User: The target is a seed plant (Spermatophyta) enoyl reductase (ER) domain-containing protein.

Target sequence: MMLLVWWIGSLAEYTAAEERVLALKPKNLSFVEAASLPLAIETAYEGLERLELSAGKSILVLGGAGGVGTHVIQLAKHVFGASKVAATASTKKLDLLRSLGADLAIDYTKENFEDLPEKFDVVYNAVGETDRAVKAVKEGGKVLTIVRPVAPPAFLFLLTSTGTVLEKLKPYLESGKVKPVLDPTGPYPFLKTVEAFAYLETSRATGKVVVYPIP

Starting minibinder sequence: DFEKFNGLFFIYAFYKGKVYLVNDIIYKGYVETRVFYDGEIVAEYSYYAKSIEEVIERVVSTVEELN

Folding the sequences together gives this model.
Amino acid sequence: MMLLVWWIGSLAEYTAAEERVLALKPKNLSFVEAASLPLAIETAYEGLERLELSAGKSILVLGGAGGVGTHVIQLAKHVFGASKVAATASTKKLDLLRSLGADLAIDYTKENFEDLPEKFDVVYNAVGETDRAVKAVKEGGKVLTIVRPVAPPAFLFLLTSTGTVLEKLKPYLESGKVKPVLDPTGPYPFLKTVEAFAYLETSRATGKVVVYPIP
Amino acid sequence: DFEKFNGLFFIYAFYKGKVYLVNDIIYKGYVETRVFYDGEIVAEYSYYAKSIEEVIERVVSTVEELN
């Protein structure tokens, strides 16, 4: 997942908009960190609501080290009160999943999550493995995907509005119970947007690859 | 290889004192875009692109047309 922060217009318009955003952001976050949250954390939160995740339920997060997946783990564990959070990532990222609140970190390079004996009340799919994702849910459970393809009984979740979730999450962001995860190779300047996208395509990125257009 | 990419691309566009949030779902060159202003969808479209630059250029054009 790639985040582009883009200014269309003059530097004066950028400075005025930045000051307005700074007044609204959680005080403990940098501007780049705060700008990484809208859309991604709202997709995670509203998606968890659509899955009807609640205290005591179990969840499987596919793509747990991604830009949305890292939020889904933290929200599921620390805000929604899930009894068990399982998440998938590559070998080098398993400790990240555990640090974010995953109770079970699944290495997708070594095992197939759909073959594990445990099934989950809900599945949050942030990768293109929807036909596998639907095999991991308990009978009558819900499966959400935020990317294509779609396979029954999974549904494609598309964010319908923005703006309300950040206010709900502000105490968790300020306390550090929920935190943004940014790839350490960034932020990239705008002139290097193609290079940032090429890095993203390697699947080695952790969290969000950020392009910040103003030097 | 943009045609092989499957994922999300978010854009925050600042234009004429306004902040637009842009959600792109990209699947093998097919792009589905939603543009948000003040919490609501103000533009929604889908198309094929060959590069990330085309995705960005399409967003810029859309934001300019809204103003």

Model: The structures and binding effects discussed here are all computed predictions, not measurements.

User: How would binding shift if the binder took on L8H?

Model: It is predicted to stay about the same, so the starting design remains the reference, the best design so far. On the binder's first strand, histidine keeps leucine's contacts with target M1 and I146. It loses V147 and the backbone pairing with M2, but a new hydrogen bond to the I146 backbone may compensate.

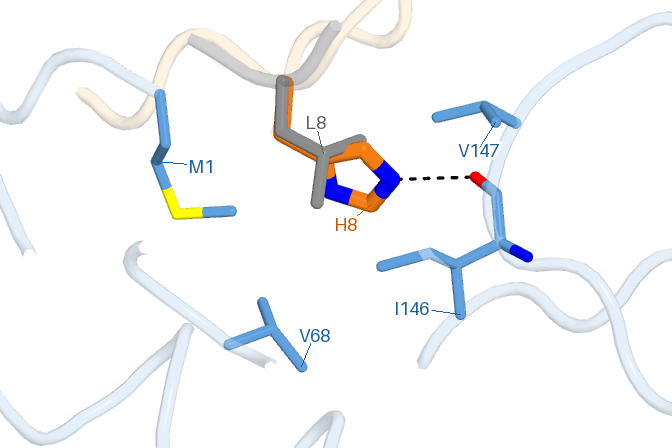
L8H is shown with the old side chain in gray, the new one in orange, and target M1, V68, I146 and V147 in blue. The close-ups each come from a single predicted structure, whose polar contacts are dashed; only those that persist from model to model count as bonds in the text.

User: Good or bad for binding: F36L?

Model: Very bad, by prediction. F36, on the binder's third strand, rests against target L39 and the stretch from L159 to T162. The leucine candidate cannot be placed reliably, so its contacts are unknown. The broad ring may cover this patch better than a smaller side chain can.

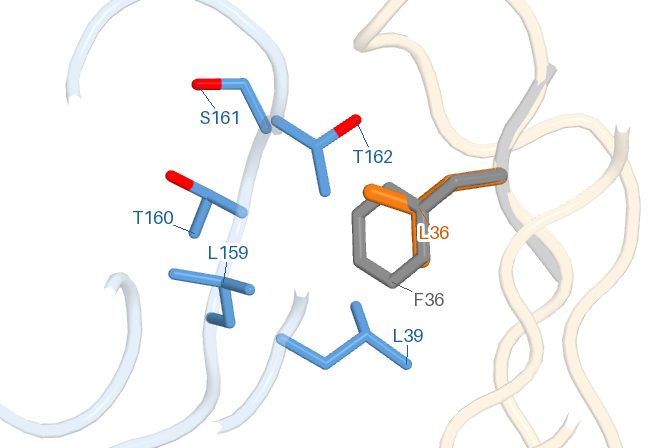
F36L is overlaid on the earlier design's pose, beside target L39 and L159 to T162.

User: Assess whether Y12F damages binding.

Model: It does; predicted binding suffers. The binder's first-strand Y12 pairs with the backbone of target L4 and W6 and hydrogen-bonds to that of A35. Phenylalanine, lacking the hydroxyl, instead touches target W7 and L39 in a shifted pose. A polar group here may help seat the strand.

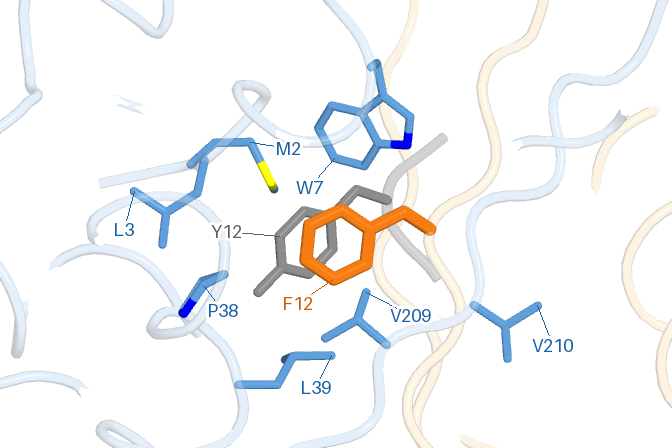
Y12F is shown with target residues including L3, W7, P38 and L39.

User: True or false: I25F with G39L would cost the binder some binding.

Model: True, a loss is predicted. In the reference, second-strand I25 touches target L158, and loop residue G39 pairs with the backbone of target T162. The candidate has no trustworthy pose. Extra bulk could crowd either site, but neither substitution can be blamed alone.

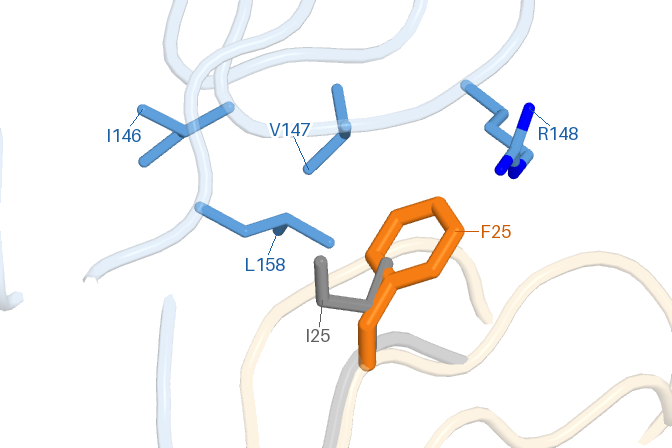
I25F is shown with target I146, V147, R148 and L158.

User: Compare the K16Y candidate with the reference: which binds more tightly?

Model: Neither; they look equivalent in the predictions. In a binder loop, K16 makes a backbone hydrogen bond to target E13. Tyrosine pairs with the backbone of target I8 and lies against I8, G9 and E13, while binder F36 loses target L39. The starting design stays the reference.

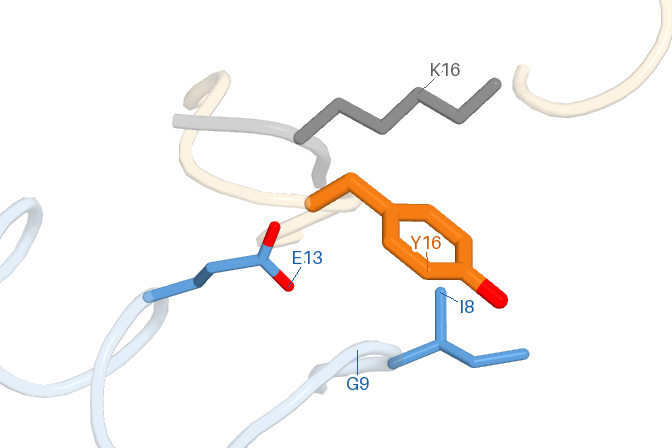
K16Y is shown with target I8, G9 and E13.

User: Is it correct to say that V22F outperforms the reference?

Model: Correct; it is predicted to bind better and becomes the new reference. The contacts do not explain why, since either second-strand side chain only grazes target L39. Elsewhere, binder I25 gains target L156, while binder D1 and F2 let go of the target helix carrying F197 and E201.

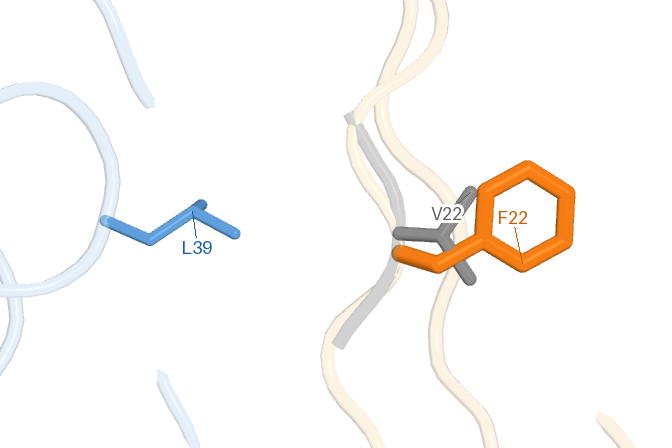
V22F is shown with target L39.

User: How would binding shift with N23M and I25R together?

Model: It is expected to strengthen, and both are carried forward. On the binder's second strand, N23 hardly reaches target L158 and L159, whereas methionine nestles against them and L39, a suitably hydrophobic patch. R25 keeps isoleucine's contact with target L156, adds V147, and hydrogen-bonds to the I146 and F157 backbones, despite the nearby positive charge of target R148. Either substitution, or both, could supply the gain.

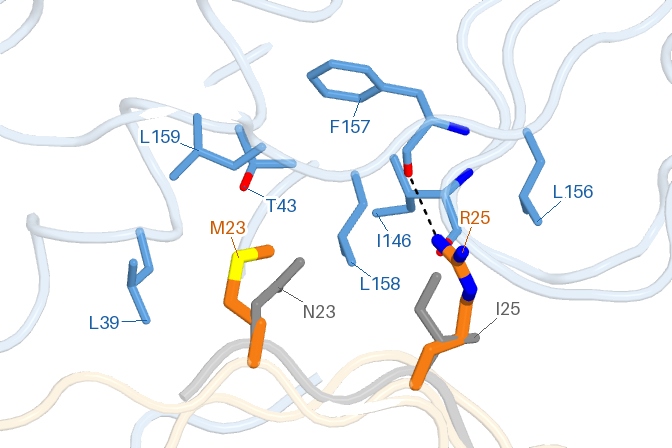
I25R and N23M are shown with target residues including L39, I146 and L156 to L159.

User: Good or bad for binding: F9I with Y12T?

Model: Good, as modelled, and this candidate becomes the reference. On the binder's first strand, F9 only skims the target, while I9 sits against target L3 and F197. T12 gives up tyrosine's hydrogen bonds to target A35 and P38, and its backbone pairing moves from target L4 and W6 to V5 and W7. Binder F2 also regains target F197 and E201. Both new residues are beta-branched, which suits a strand, but their effects cannot be separated.

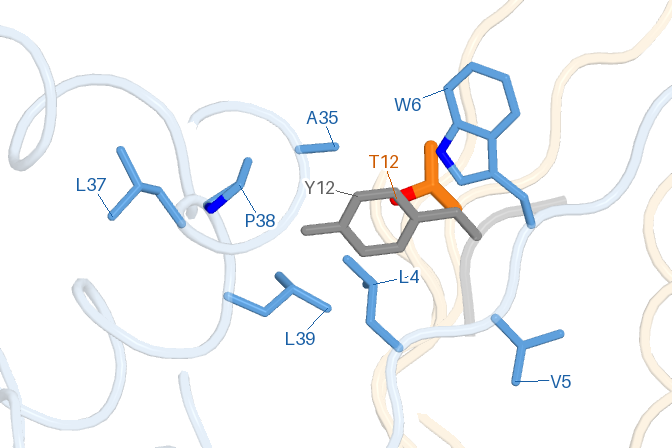
Y12T is shown with target residues including L4, V5, W6, A35 and P38.

User: Assess whether Y27E damages binding.

Model: It does; predicted binding suffers badly. The binder's second-strand Y27 lies against target R148 and P149. Glutamate scarcely reaches R148 despite its opposite charge, and binder R25 loses its hydrogen bonds to target I146 and F157. Surface coverage seems to matter more here than charge.

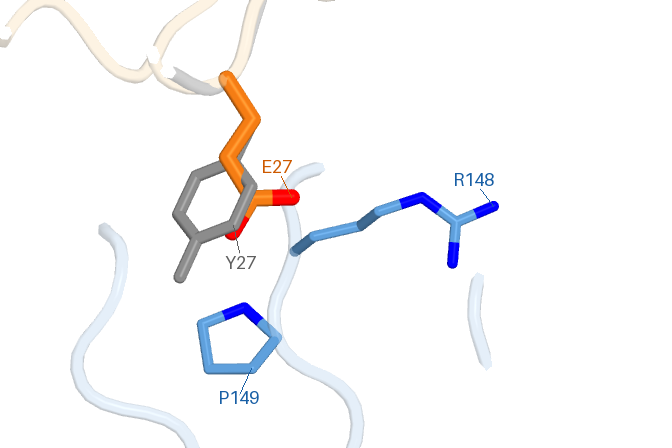
Y27E is shown with target R148 and P149.

User: True or false: Y27V would cost the binder some binding.

Model: True, the computed binding falls. Valine keeps contact with target R148 but misses P149, and binder R25 loses target V147. A short side chain probably cannot span this target loop as the ring does.

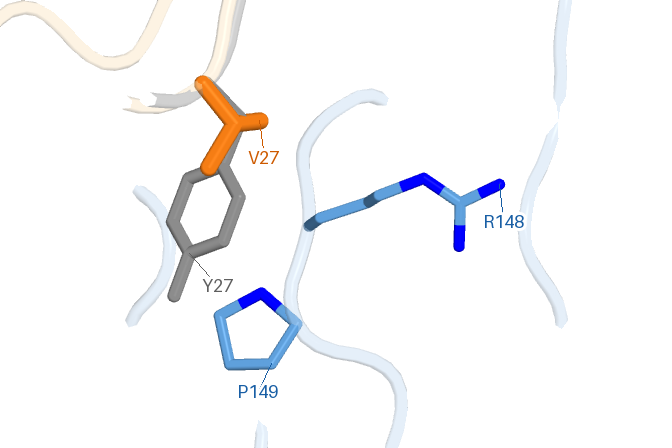
Y27V is shown with target R148 and P149.

User: Which binds more tightly, the reference or the candidate with I11L and T12Q?

Model: Neither; they are predicted to be about equal, so the reference stands. On the binder's first strand, L11 touches target V5 just as isoleucine does. Q12 retains the pairing with target V5 and the contact with W6, and trades the W7 pairing for a hydrogen bond to the A35 backbone, perhaps an even exchange.

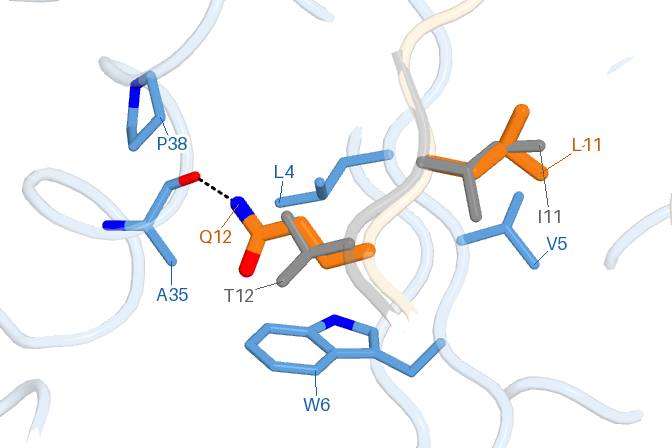
T12Q and I11L are shown with target L4, V5, W6, A35 and P38.

User: Is it correct to say that F2Y outperforms the reference?

Model: Incorrect; it is predicted to underperform by a wide margin. F2, in the binder's opening loop, touches target F197 and makes a backbone hydrogen bond to E201. Tyrosine holds no lasting contact, and binder D1 loses target E201 while binder F5 loses target F197 and L200. The added hydroxyl may unsettle the loop against this largely hydrophobic surface.

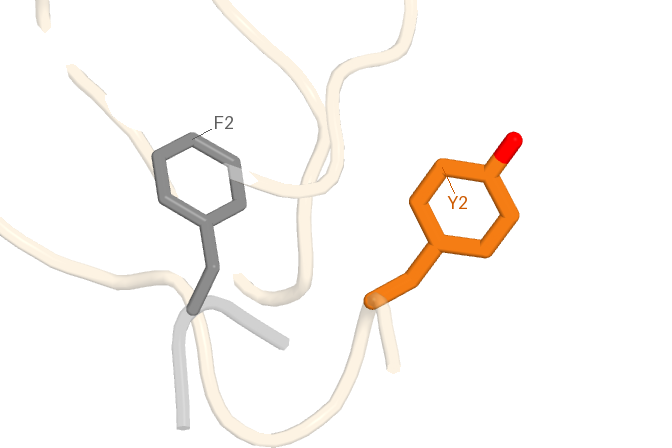
F2Y is shown with the old binder overlaid on the new pose and no target residue close enough to draw.

User: How would binding shift if the binder took on I9M?

Model: It is expected to weaken. On the first strand, methionine keeps isoleucine's contact with target F197 but loses L3. The stiffer, branched isoleucine may bridge those residues better.

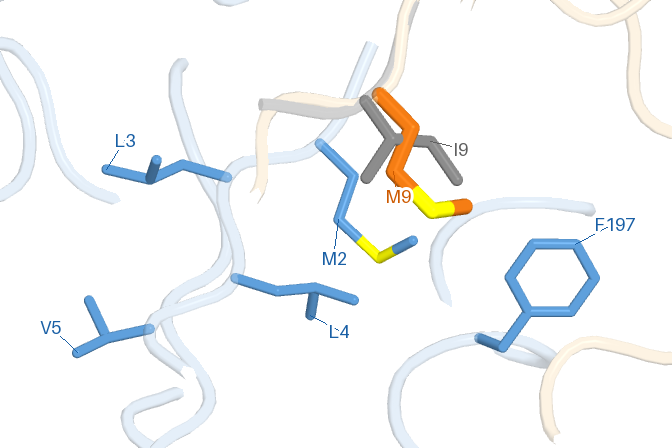
I9M is shown with target M2 to V5 and F197.

User: Good or bad for binding: I9L with F10R?

Model: Very bad, according to the prediction. On the binder's first strand, L9 loses target L3 and F197 and merely brushes M1. Binder F10 sits among target M2, L39, A40 and V68 and pairs with the L3 and V5 backbones. Arginine loses that pairing, touches target P38 and L39, bonds to the A35 backbone and approaches the likewise positive K208. Charge at a hydrophobic site is a plausible cause, though neither substitution is isolated.

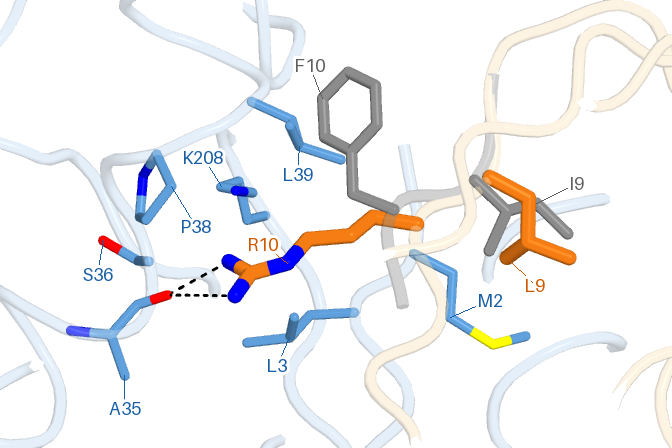
F10R and I9L are shown with target residues including L3, A35, P38, L39 and K208.

User: Assess whether F2Y with Y27M damages binding.

Model: It does; modelled binding drops sharply. The binder's opening loop again loses target F197, L200 and E201, and second-strand M27 keeps target R148 but not P149. Since F2Y alone brings a large predicted loss, methionine's share is unclear.

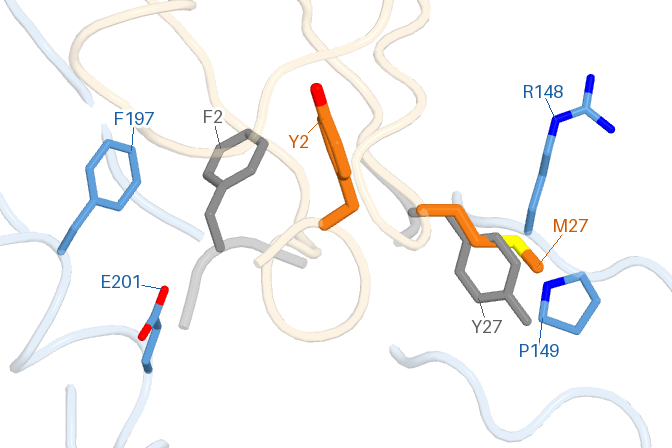
Y27M and F2Y are shown with target R148, P149, F197 and E201.

User: True or false: F5L with K16R would cost the binder some binding.

Model: True, weaker binding is predicted. In the binder's loops, F5 touches target M1, F197 and L200, and K16 bonds to target E13. Neither replacement keeps a stable contact, and binder F2 and E53 lose target F197 and V194, respectively. Losing the ring may loosen the opening loop, but K16R could also contribute.

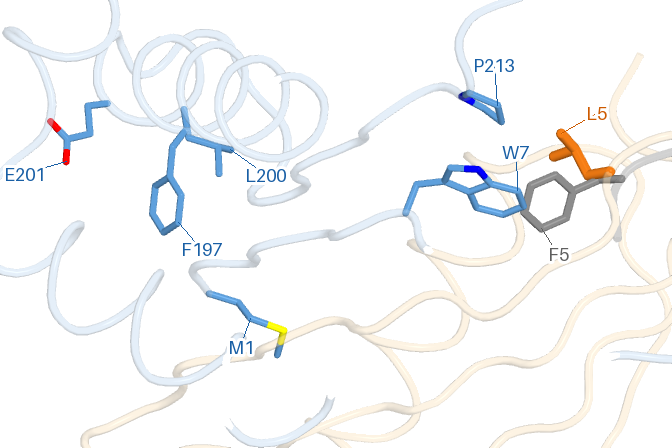
F5L is shown with target residues including M1, F197, L200 and E201.

User: Compare the candidate carrying K16Y and F36E with the reference: which binds more tightly?

Model: The reference does, by a large predicted margin. Binder Y16 again meets target I8, G9 and E13. On the third strand, E36 forfeits the ring's contacts with target L39 and L159 to T162, and brings a negative charge near target E42. K16Y alone looks neutral in the starting design, so F36E is the likelier cause.

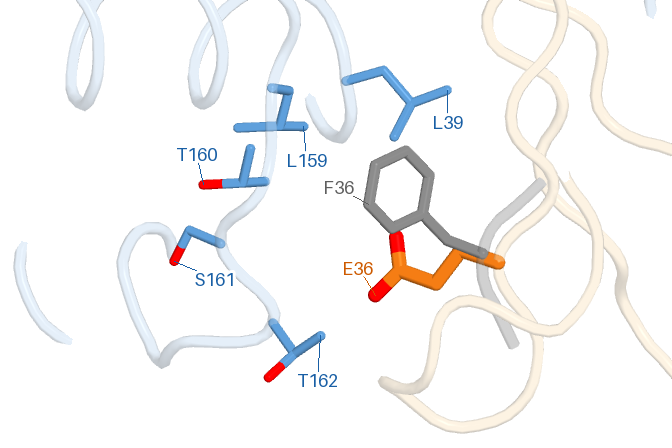
F36E is shown with target L39 and L159 to T162.

User: Is it correct to say that T12F outperforms the reference?

Model: Incorrect; its predicted binding is far worse. Threonine pairs the binder's first strand with target V5 and W7. Phenylalanine instead pairs with target L4 and touches L4 and L39, the pose shifts, and binder R25 and F36 lose target L158 and L39, respectively. Size alone seems an incomplete explanation, since earlier references accommodate tyrosine.

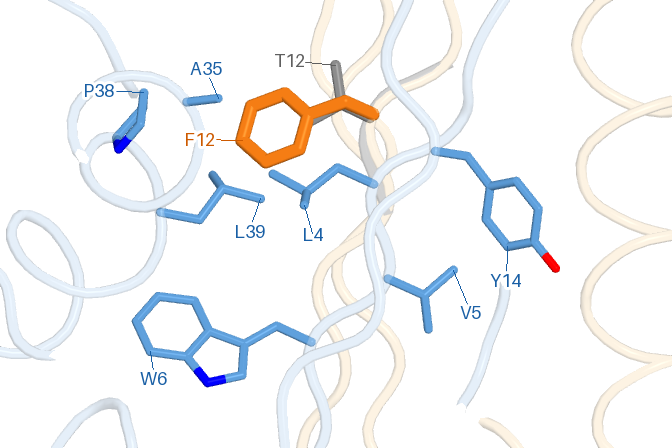
T12F is shown with target residues including L4, V5, W6 and L39.

User: Which design is best overall, and what does this target want from a binder?

Model: The best design carries F9I, Y12T, V22F, N23M and I25R. It is predicted to bind far better than the start, with a confidently modelled interface.

Final sequence: DFEKFNGLIFITAFYKGKVYLFMDRIYKGYVETRVFYDGEIVAEYSYYAKSIEEVIERVVSTVEELN

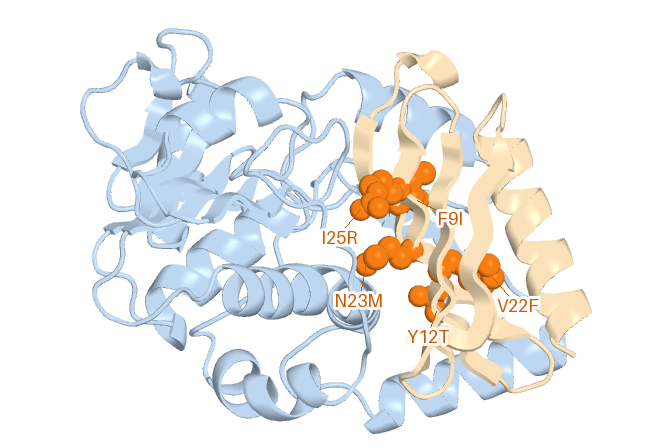
The final complex is shown with the target in pale blue, the binder in pale orange, and side chains that differ from the start as orange spheres.

The predictions favor a first strand that pairs with the target's backbone between M1 and W7. Along it, they prefer isoleucine at binder position 9, a hydrophobic ring at 10, and a side chain with a polar group, such as threonine or glutamine, at 12. Just before that strand, binder F2 and F5 cover the target helix around F197.

Across the rest of the binder's sheet, they favor phenylalanine at 36 against target L39 and L159 to T162, and tyrosine at 27 against target R148 and P149. Hydrophobic M23 and hydrogen-bonding R25 help the binder as a pair, and its F22 helps for reasons the contacts leave open. Binder positions 8, 11 and 16 tolerate some change.

The predictions argue against shrinking or charging the rings at binder positions 27 and 36, adding a hydroxyl at 2, or placing methionine at 9 or phenylalanine at 12. Arginine at 10, leucine at 5, and I25F with G39L also look best avoided, though that evidence comes only from paired substitutions.